# Side-chain changes in a minibinder against NimA

The target is the bacterial nitroimidazole reductase NimA.

Target sequence: MRRKDREMNKEFGLEVIDKSRYGIVSMIDEDNEPYGIPLSIVRDEENLYFHSAMDGRKVKALEKNPNVSVAFIGEVKVPENYTKEELDEIVKDESKAVLLISSVFTTQYESAVVKGKVKLVEDEEEKIKAMRLICEKYTPTKMSYFNMAIKAGLKRTNVYKIEIEEIKAKRKKYDRHGEEMKWGRME

Starting binder sequence: GKFQSQDPFPQIGFVTFFDILQAAENLVAENAAAPGGEDLNEDQLVERLMEVFDEMLAEAREALEEAEQ

Here is the predicted structure of the unmutated complex.
Amino acid sequence: MRRKDREMNKEFGLEVIDKSRYGIVSMIDEDNEPYGIPLSIVRDEENLYFHSAMDGRKVKALEKNPNVSVAFIGEVKVPENYTKEELDEIVKDESKAVLLISSVFTTQYESAVVKGKVKLVEDEEEKIKAMRLICEKYTPTKMSYFNMAIKAGLKRTNVYKIEIEEIKAKRKKYDRHGEEMKWGRME
Amino acid sequence: GKFQSQDPFPQIGFVTFFDILQAAENLVAENAAAPGGEDLNEDQLVERLMEVFDEMLAEAREALEEAEQ
Repeated sequence: MRRKDREMNKEFGLEVIDKSRYGIVSMIDEDNEPYGIPLSIVRDEENLYFHSAMDGRKVKALEKNPNVSVAFIGEVKVPENYTKEELDEIVKDESKAVLLISSVFTTQYESAVVKGKVKLVEDEEEKIKAMRLICEKYTPTKMSYFNMAIKAGLKRTNVYKIEIEEIKAKRKKYDRHGEEMKWGRME
Repeated sequence: GKFQSQDPFPQIGFVTFFDILQAAENLVAENAAAPGGEDLNEDQLVERLMEVFDEMLAEAREALEEAEQ
């Protein structure tokens, strides 16, 4: 059964995308096999951008089937709320099994899963904009060399856009009292 | 020298824009520091960077061929 009480709104999902260092892009390759890879992805409004070499398994896969799912992971934490001594006492009391499941043997997380179609960006101005956003996110200290790199390499770089068709965001988190923050609760 | 990608998620046999950007930084630093001075202007640096890109791609492809043996 689906855990609807962990669903978060679109705005939360977009924030997870923005704070993530990468997205895992899942696609169907030329051999009709699943292919999932981490990519450096940036968001601009309702669009995601990533760059690529002009050849390879990813390029061939996307030419055949542009449908993708992109997973983004935000904060991830295994709680460390109890000492070994405290845990030893908790495990002796079967009535505290909920604490073990909810507070010890769990992973707090944030995620966003995007559904969309990948398009090759052909407009030069859009390619440069996307590459600037990507480099600002991942290589901000090298931006003074950006124009030189564009002149030398933009024509040998693929830039892809994913128009977000659907975003599903989830969170599992506990407050300072050990209560799960359900139904979008922020405090 | 052996190519080492600056892309956080490199694929053997491929070069990306991050690699080009790093190579641009390196070329500018080398040009400014060169004893006996290769005093390249901007257009010459771009042309040299395009050559460096081809060199990086060739080395990346060679590494892919070795990995597939």

All structures and binding outcomes here are a computer model's predictions, not laboratory measurements.

## Trial 1: Phe18→Leu

With Phe18→Leu in the binder's first helix, predicted affinity is lower than for the starting design, our initial reference. Phe18 sits among the target's Ser40, His51, Ile134, Cys135, Tyr138 and Thr139. Leucine is also hydrophobic but no longer reaches Ser40 or Thr139, so it probably underfills this pocket. The change is dropped.

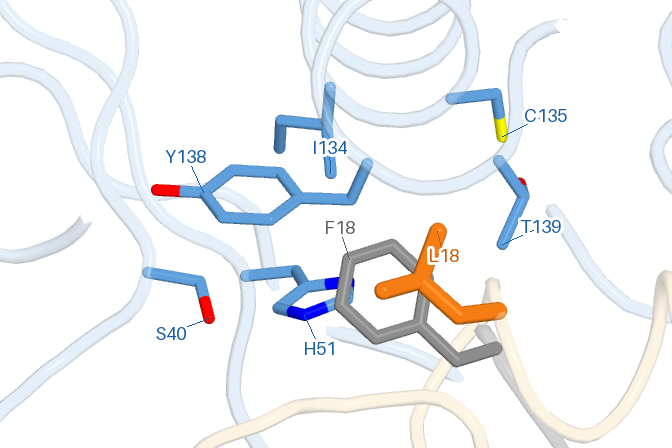
Phe18→Leu, with the old side chain gray, the new one orange and target residues, including Ser40, His51 and Tyr138, blue. Each close-up shows one of several predicted models, with close polar atoms joined by dashes; the text goes by what most predictions agree on, which may be fewer bonds.

## Trial 2: Phe9→Tyr, Leu21→Val and Leu45→Phe

Together, Phe9→Tyr, Leu21→Val and Leu45→Phe greatly reduce predicted binding. Tyr9 in the binder's leading loop and Phe45 in its second helix keep their predecessors' partners. In the first helix, the shorter Val21 retains the target's Lys142 but loses Cys135, Tyr145 and Ala149. That lost packing is a plausible cause, though it is not tested alone. The reference stands.

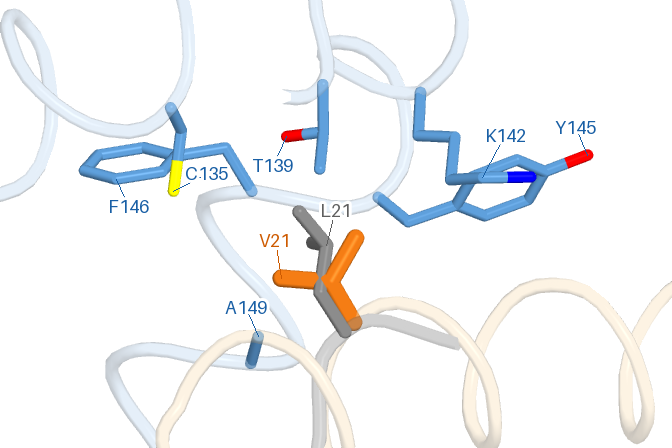
Leu21→Val beside the target's Cys135, Lys142, Tyr145 and Ala149.

## Trial 3: Phe18→Met

Phe18→Met is expected to hurt binding and is not kept. Methionine reaches the target's Thr139, which leucine misses, but gives up Ser40 and Cys135. Both replacements suggest that this pocket prefers a broad, rigid ring to an aliphatic chain.

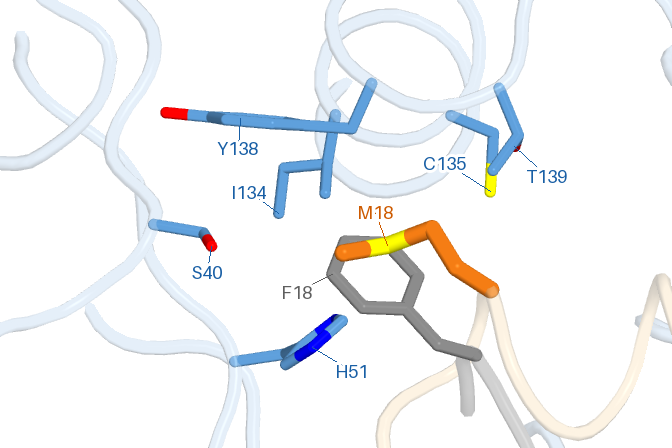
Phe18→Met among the target's Ser40, His51, Cys135 and Thr139.

## Trial 4: Thr16→Lys and Phe17→Ile

Predicted affinity falls with Thr16→Lys and Phe17→Ile, where the binder's loop enters the first helix. Both new residues touch the target's His51, and Ile17 adds a backbone hydrogen bond to it. However, the ring's contacts with the target's Phe146 and Ile150 disappear, which may outweigh those gains. Neither change is kept.

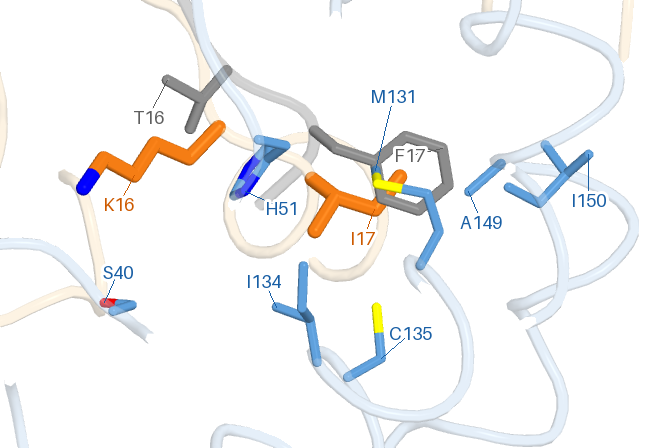
Thr16→Lys and Phe17→Ile near the target's His51, Met131 and Ile150.

## Trial 5: Phe14→Glu

Phe14→Glu, in the binder's loop, improves predicted binding. Phenylalanine lies against the target's Ala53, Asp55 and Gly56. Glutamate keeps the Ala53 contact and forms a salt bridge with the target's Lys58, so a negative charge seems to suit this polar patch better than a ring. This design becomes the reference.

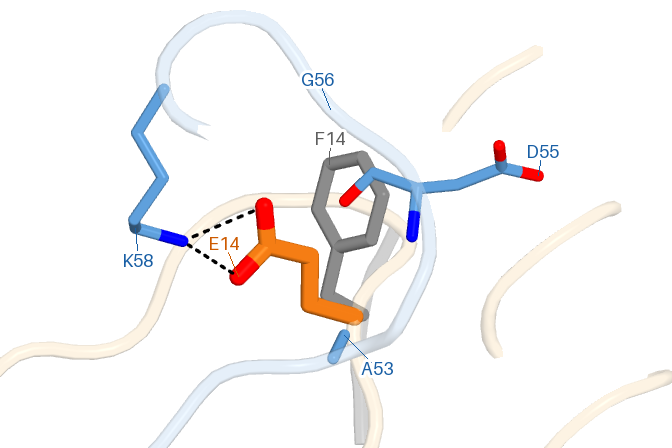
Phe14→Glu with the target's Ala53, Asp55, Gly56 and Lys58.

## Trial 6: Phe9→Leu and Val46→Ile

The calculation disfavors Phe9→Leu with Val46→Ile. In the loop, Leu9 holds on to the target's Pro38 but loses Tyr22 and Leu39. In the second helix, Ile46 loses the target's Met148 despite being larger than valine. Either loss could matter, and both changes are discarded.

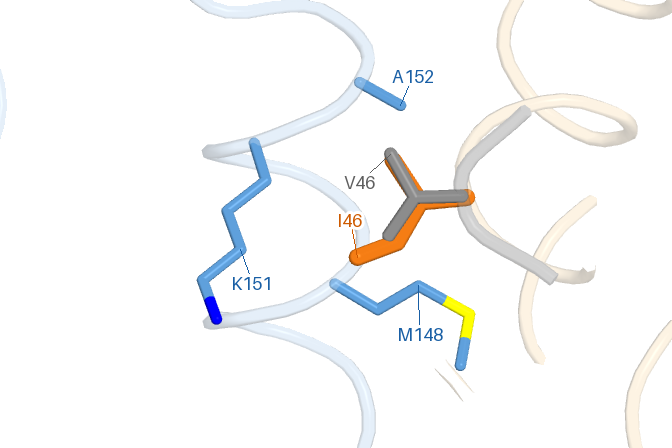
Val46→Ile facing the target's Met148, Lys151 and Ala152.

## Trial 7: Glu42→Tyr

Glu42→Tyr leaves predicted binding essentially unchanged. In the reference, this second-helix glutamate only grazes the target's Lys151. Tyrosine rests against both Lys151 and Met148 and hydrogen bonds to the latter's backbone. The added contacts bring no evident benefit, so the reference stays.

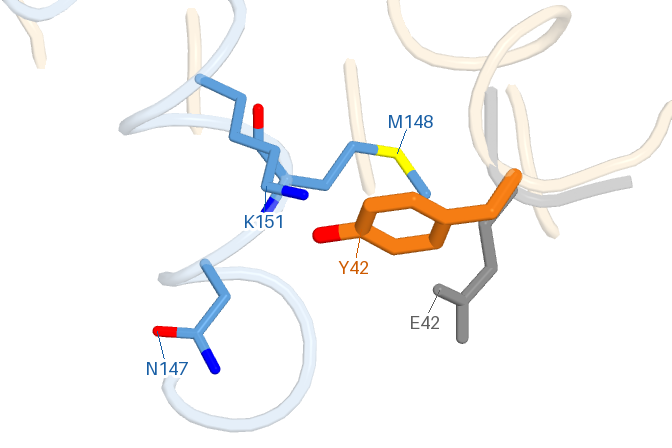
Glu42→Tyr near the target's Asn147, Met148 and Lys151.

## Trial 8: Glu25→Trp

Predicted affinity falls sharply with Glu25→Trp. From the first helix, Glu25 forms a salt bridge with the target's Lys142 and leans on Tyr145. Tryptophan removes the charge and adds bulk, either of which could be costly. The model cannot place this variant reliably, so its contacts are unknown. Glu25 is retained.

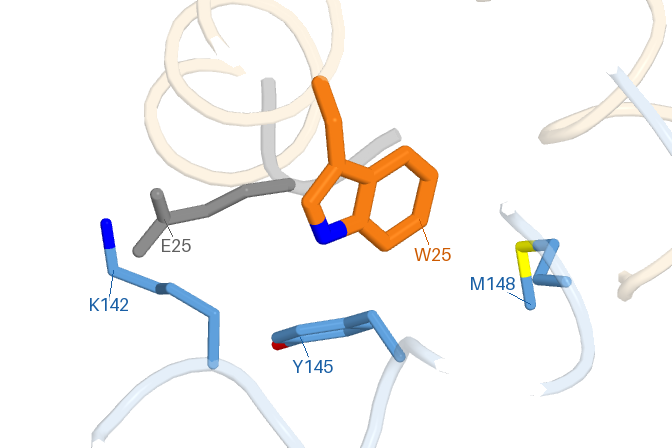
Glu25→Trp with the target's Lys142, Tyr145 and Met148.

## Trial 9: Phe9→Tyr and Leu49→Phe

Pairing Phe9→Tyr with Leu49→Phe reduces predicted binding. Tyr9 preserves the ring's packing and adds a hydrogen bond to the backbone of the target's Arg21. In the second helix, Phe49 meets the target's Met148 and Ala152, just as leucine does. These contacts do not explain the decline, and the pair is dropped.

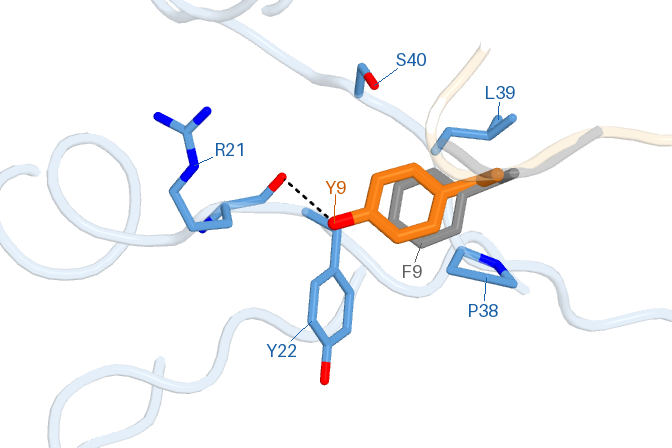
Phe9→Tyr beside the target's Arg21, Tyr22, Pro38 and Leu39.

## Trial 10: Leu49→Trp

Leu49→Trp is strongly disfavored by the calculation. Tryptophan still touches the target's Met148 and Ala152, while the binder's Val46 loses Met148, as it does in the Phe49 variant. A bulky ring may disturb the close fit against this target helix, although the contacts alone hardly account for so large an effect. Leu49 stays.

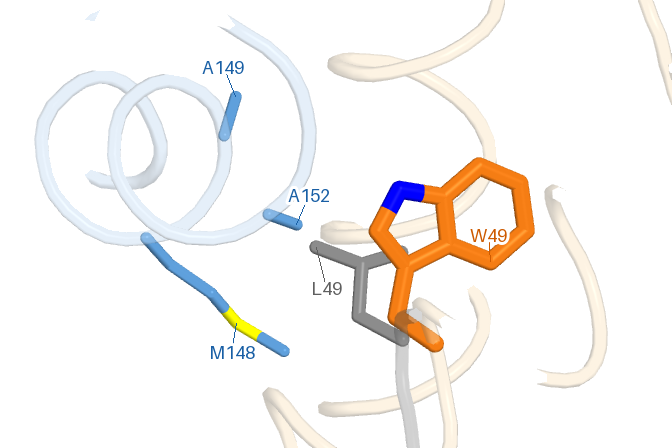
Leu49→Trp against the target's Met148, Ala149 and Ala152.

## Trial 11: Glu14→Phe and Thr16→Ser

Predicted affinity is lower with Glu14→Phe and Thr16→Ser. Ser16 hydrogen bonds to the target's His51, which threonine only brushes, and Phe14 lies along the target's His51, Ser52 and Ala53. The salt bridge to its Lys58 is gone, a likely cost given trial 5. The reference keeps Glu14 and Thr16.

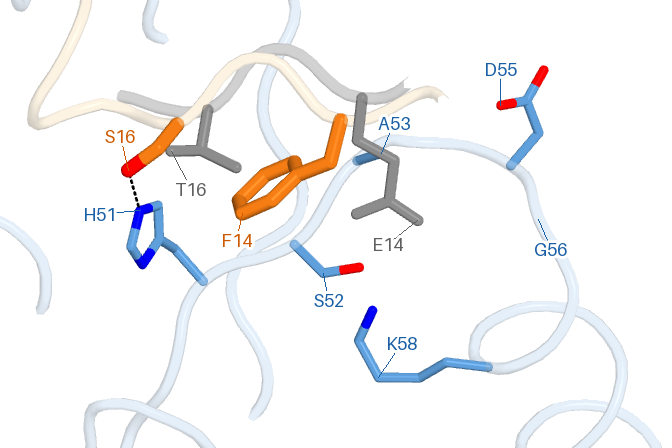
Glu14→Phe and Thr16→Ser near the target's His51, Ser52, Ala53 and Lys58.

## Trial 12: Gln11→Glu and Phe53→Arg

With Gln11→Glu and Phe53→Arg, predicted affinity rises. In the binder's loop, Gln11 scarcely reaches the target's Tyr35. Glu11 hydrogen bonds to that tyrosine and to the target backbone at Arg57 and Lys58, and forms a salt bridge with Lys58.

In the second helix, Arg53 still lies against the target's Arg156, despite their like charges, and adds a hydrogen bond to the backbone of Ala152. The glutamate's polar network is an appealing explanation, but neither change is isolated. Both enter the reference.

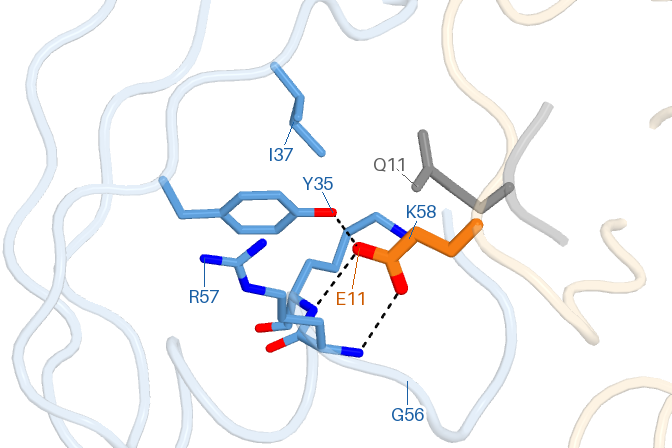
Gln11→Glu among the target's Tyr35, Arg57 and Lys58.

## Trial 13: Glu42→Phe

Glu42→Phe makes no clear difference to predicted binding. In the current reference, Glu42 forms a salt bridge with the target's Lys151. Phenylalanine replaces it with packing against Lys151 and Met148, apparently an even trade. The reference is unaltered.

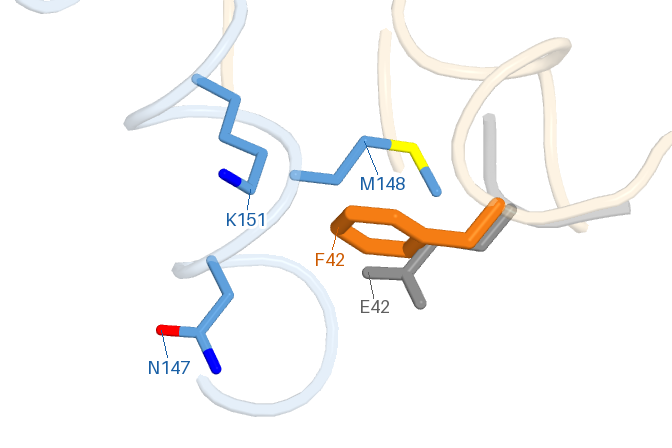
Glu42→Phe beside the target's Asn147, Met148 and Lys151.

## Trial 14: Asp39→Lys, Glu42→Phe and Leu57→Glu

The combination of Asp39→Lys, Glu42→Phe and Leu57→Glu is expected to help. In the second helix, Glu57 turns a packing contact with the target's Arg156 into a salt bridge, and the binder's Asp54 pairs with that arginine too. Phe42 again covers the target's Met148 and Lys151, while position 39, in the loop between the binder's helices, has no lasting target contact before or after.

Since Phe42 alone is neutral, the gain presumably involves the other changes or their combination. All three are carried forward.

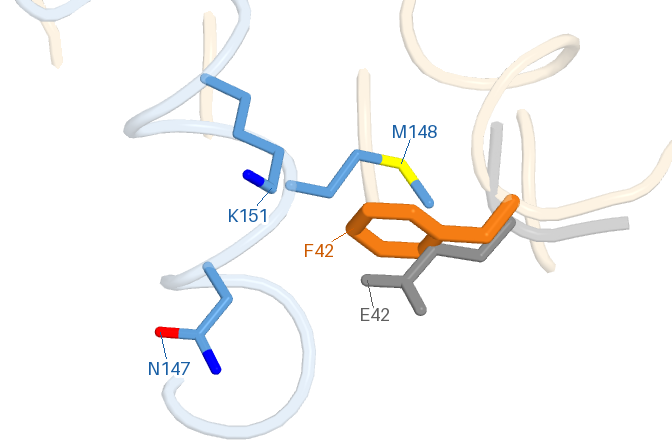
Glu42→Phe in this combination, with the target's Asn147, Met148 and Lys151.

## Trial 15: Glu57→Met

Predicted affinity holds about level with Glu57→Met. Methionine gives up the salt bridge but lies against the target's Arg156. Packing seems able to stand in for charge here, which cautions against crediting the previous gain to the Glu57 salt bridge alone. The reference keeps glutamate.

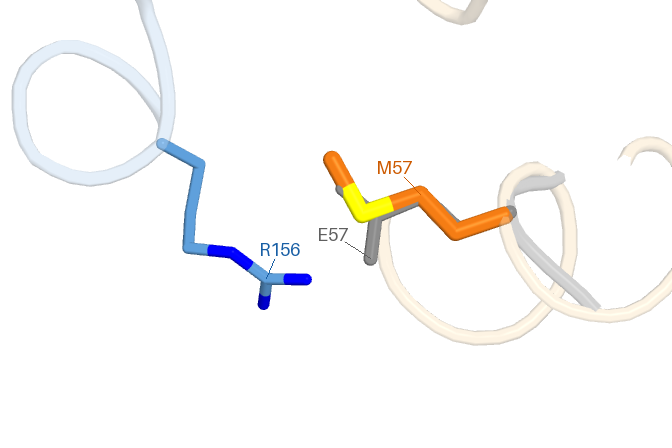
Glu57→Met next to the target's Arg156.

## Trial 16: Glu11→Asp, Phe18→Tyr and Glu57→Asp

Predicted binding is reduced by Glu11→Asp, Phe18→Tyr and Glu57→Asp together. The shorter Asp11 keeps its links to the target's Tyr35 and Lys58 side chains but loses the backbone hydrogen bonds. Tyr18 gains a hydrogen bond to the target's Ser40 and loses contact with Tyr138. Asp57 still pairs with the target's Arg156, though the binder's Asp54 no longer does. Shorter reach or altered pocket fit could be responsible, and none of the changes is kept.

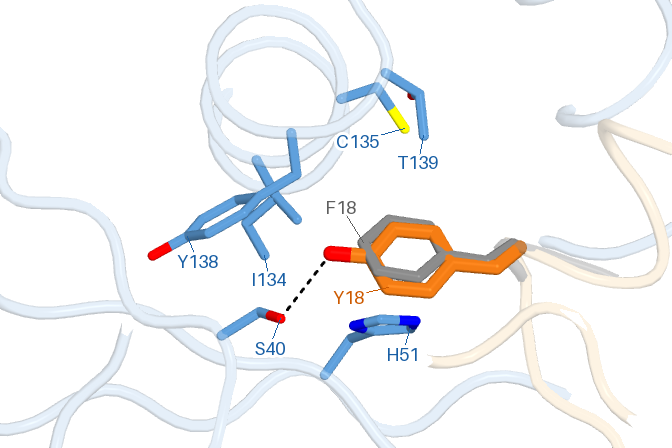
Phe18→Tyr among the target's Ser40, His51, Ile134 and Tyr138.

## Trial 17: Val28→Trp and Leu45→Phe

Val28→Trp and Leu45→Phe, one in each binder helix, are jointly expected to hurt. The rings find no new partners: Trp28 still meets the target's Tyr145 and Met148, and Phe45 still meets Met148. The binder's Ala24 loses that methionine, perhaps a sign of crowding. The smaller residues stay.

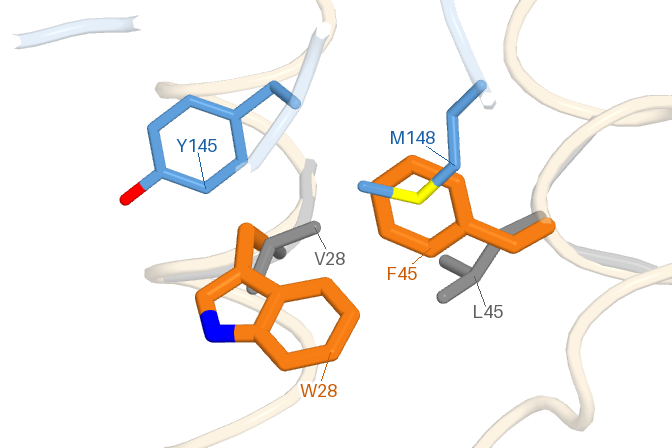
Val28→Trp and Leu45→Phe around the target's Tyr145 and Met148.

## Trial 18: Phe42→Leu

After Phe42→Leu, predicted binding is much the same. Leucine loses the target's Met148 and only skims Lys151, while the binder's Leu27 replaces Val28 in touching Met148. As with the other variants at position 42, its contacts appear to matter little. The reference keeps Phe42.

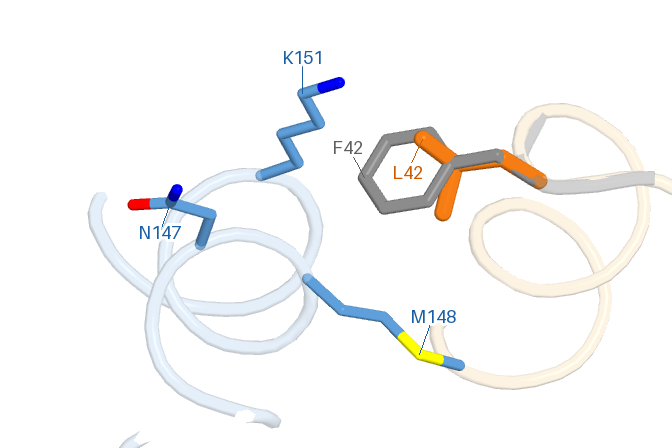
Phe42→Leu near the target's Asn147, Met148 and Lys151.

## The final design

The best design is that of trial 14, with far higher predicted affinity than the start and a confidently modelled interface. It carries Gln11→Glu, Phe14→Glu, Asp39→Lys, Glu42→Phe, Phe53→Arg and Leu57→Glu.

Final binder sequence: GKFQSQDPFPEIGEVTFFDILQAAENLVAENAAAPGGEKLNFDQLVERLMEVRDEMEAEAREALEEAEQ

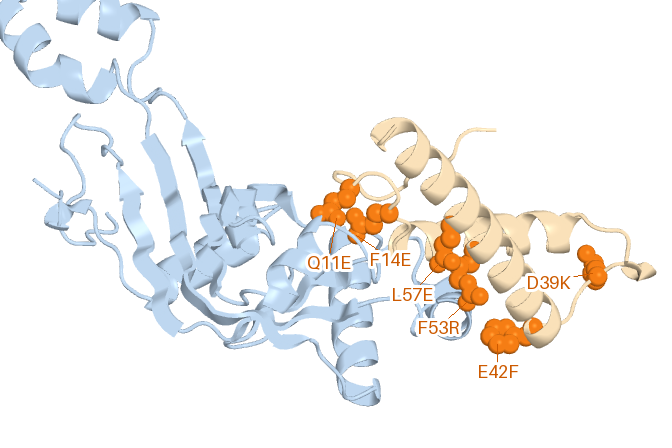
The final complex, with the target pale blue, the binder pale orange and side chains that differ from the start as orange spheres.

## What NimA wants from a binder

The predictions favor a hydrophobic center on the binder's first helix, where Phe17, Phe18 and Leu21 meet the target's helices around Cys135 and Ala149. The case for phenylalanine is clearest at position 18, since positions 17 and 21 change only alongside others.

Around that center, they favor acidic side chains facing the target's positive charges: Glu14, and probably Glu11, toward Lys58, and Glu25 toward Lys142. Binder position 57 accepts glutamate or methionine beside the target's Arg156, and position 42 tolerates charged, aromatic and aliphatic residues.

Near the target's Met148 and Ala152, the calculation prefers modest hydrophobic residues, namely the binder's Leu49 and, less certainly, Val28 and Leu45. The predictions argue against putting large rings there, shrinking the hydrophobic center, or replacing Glu14 or Glu25 with an aromatic residue.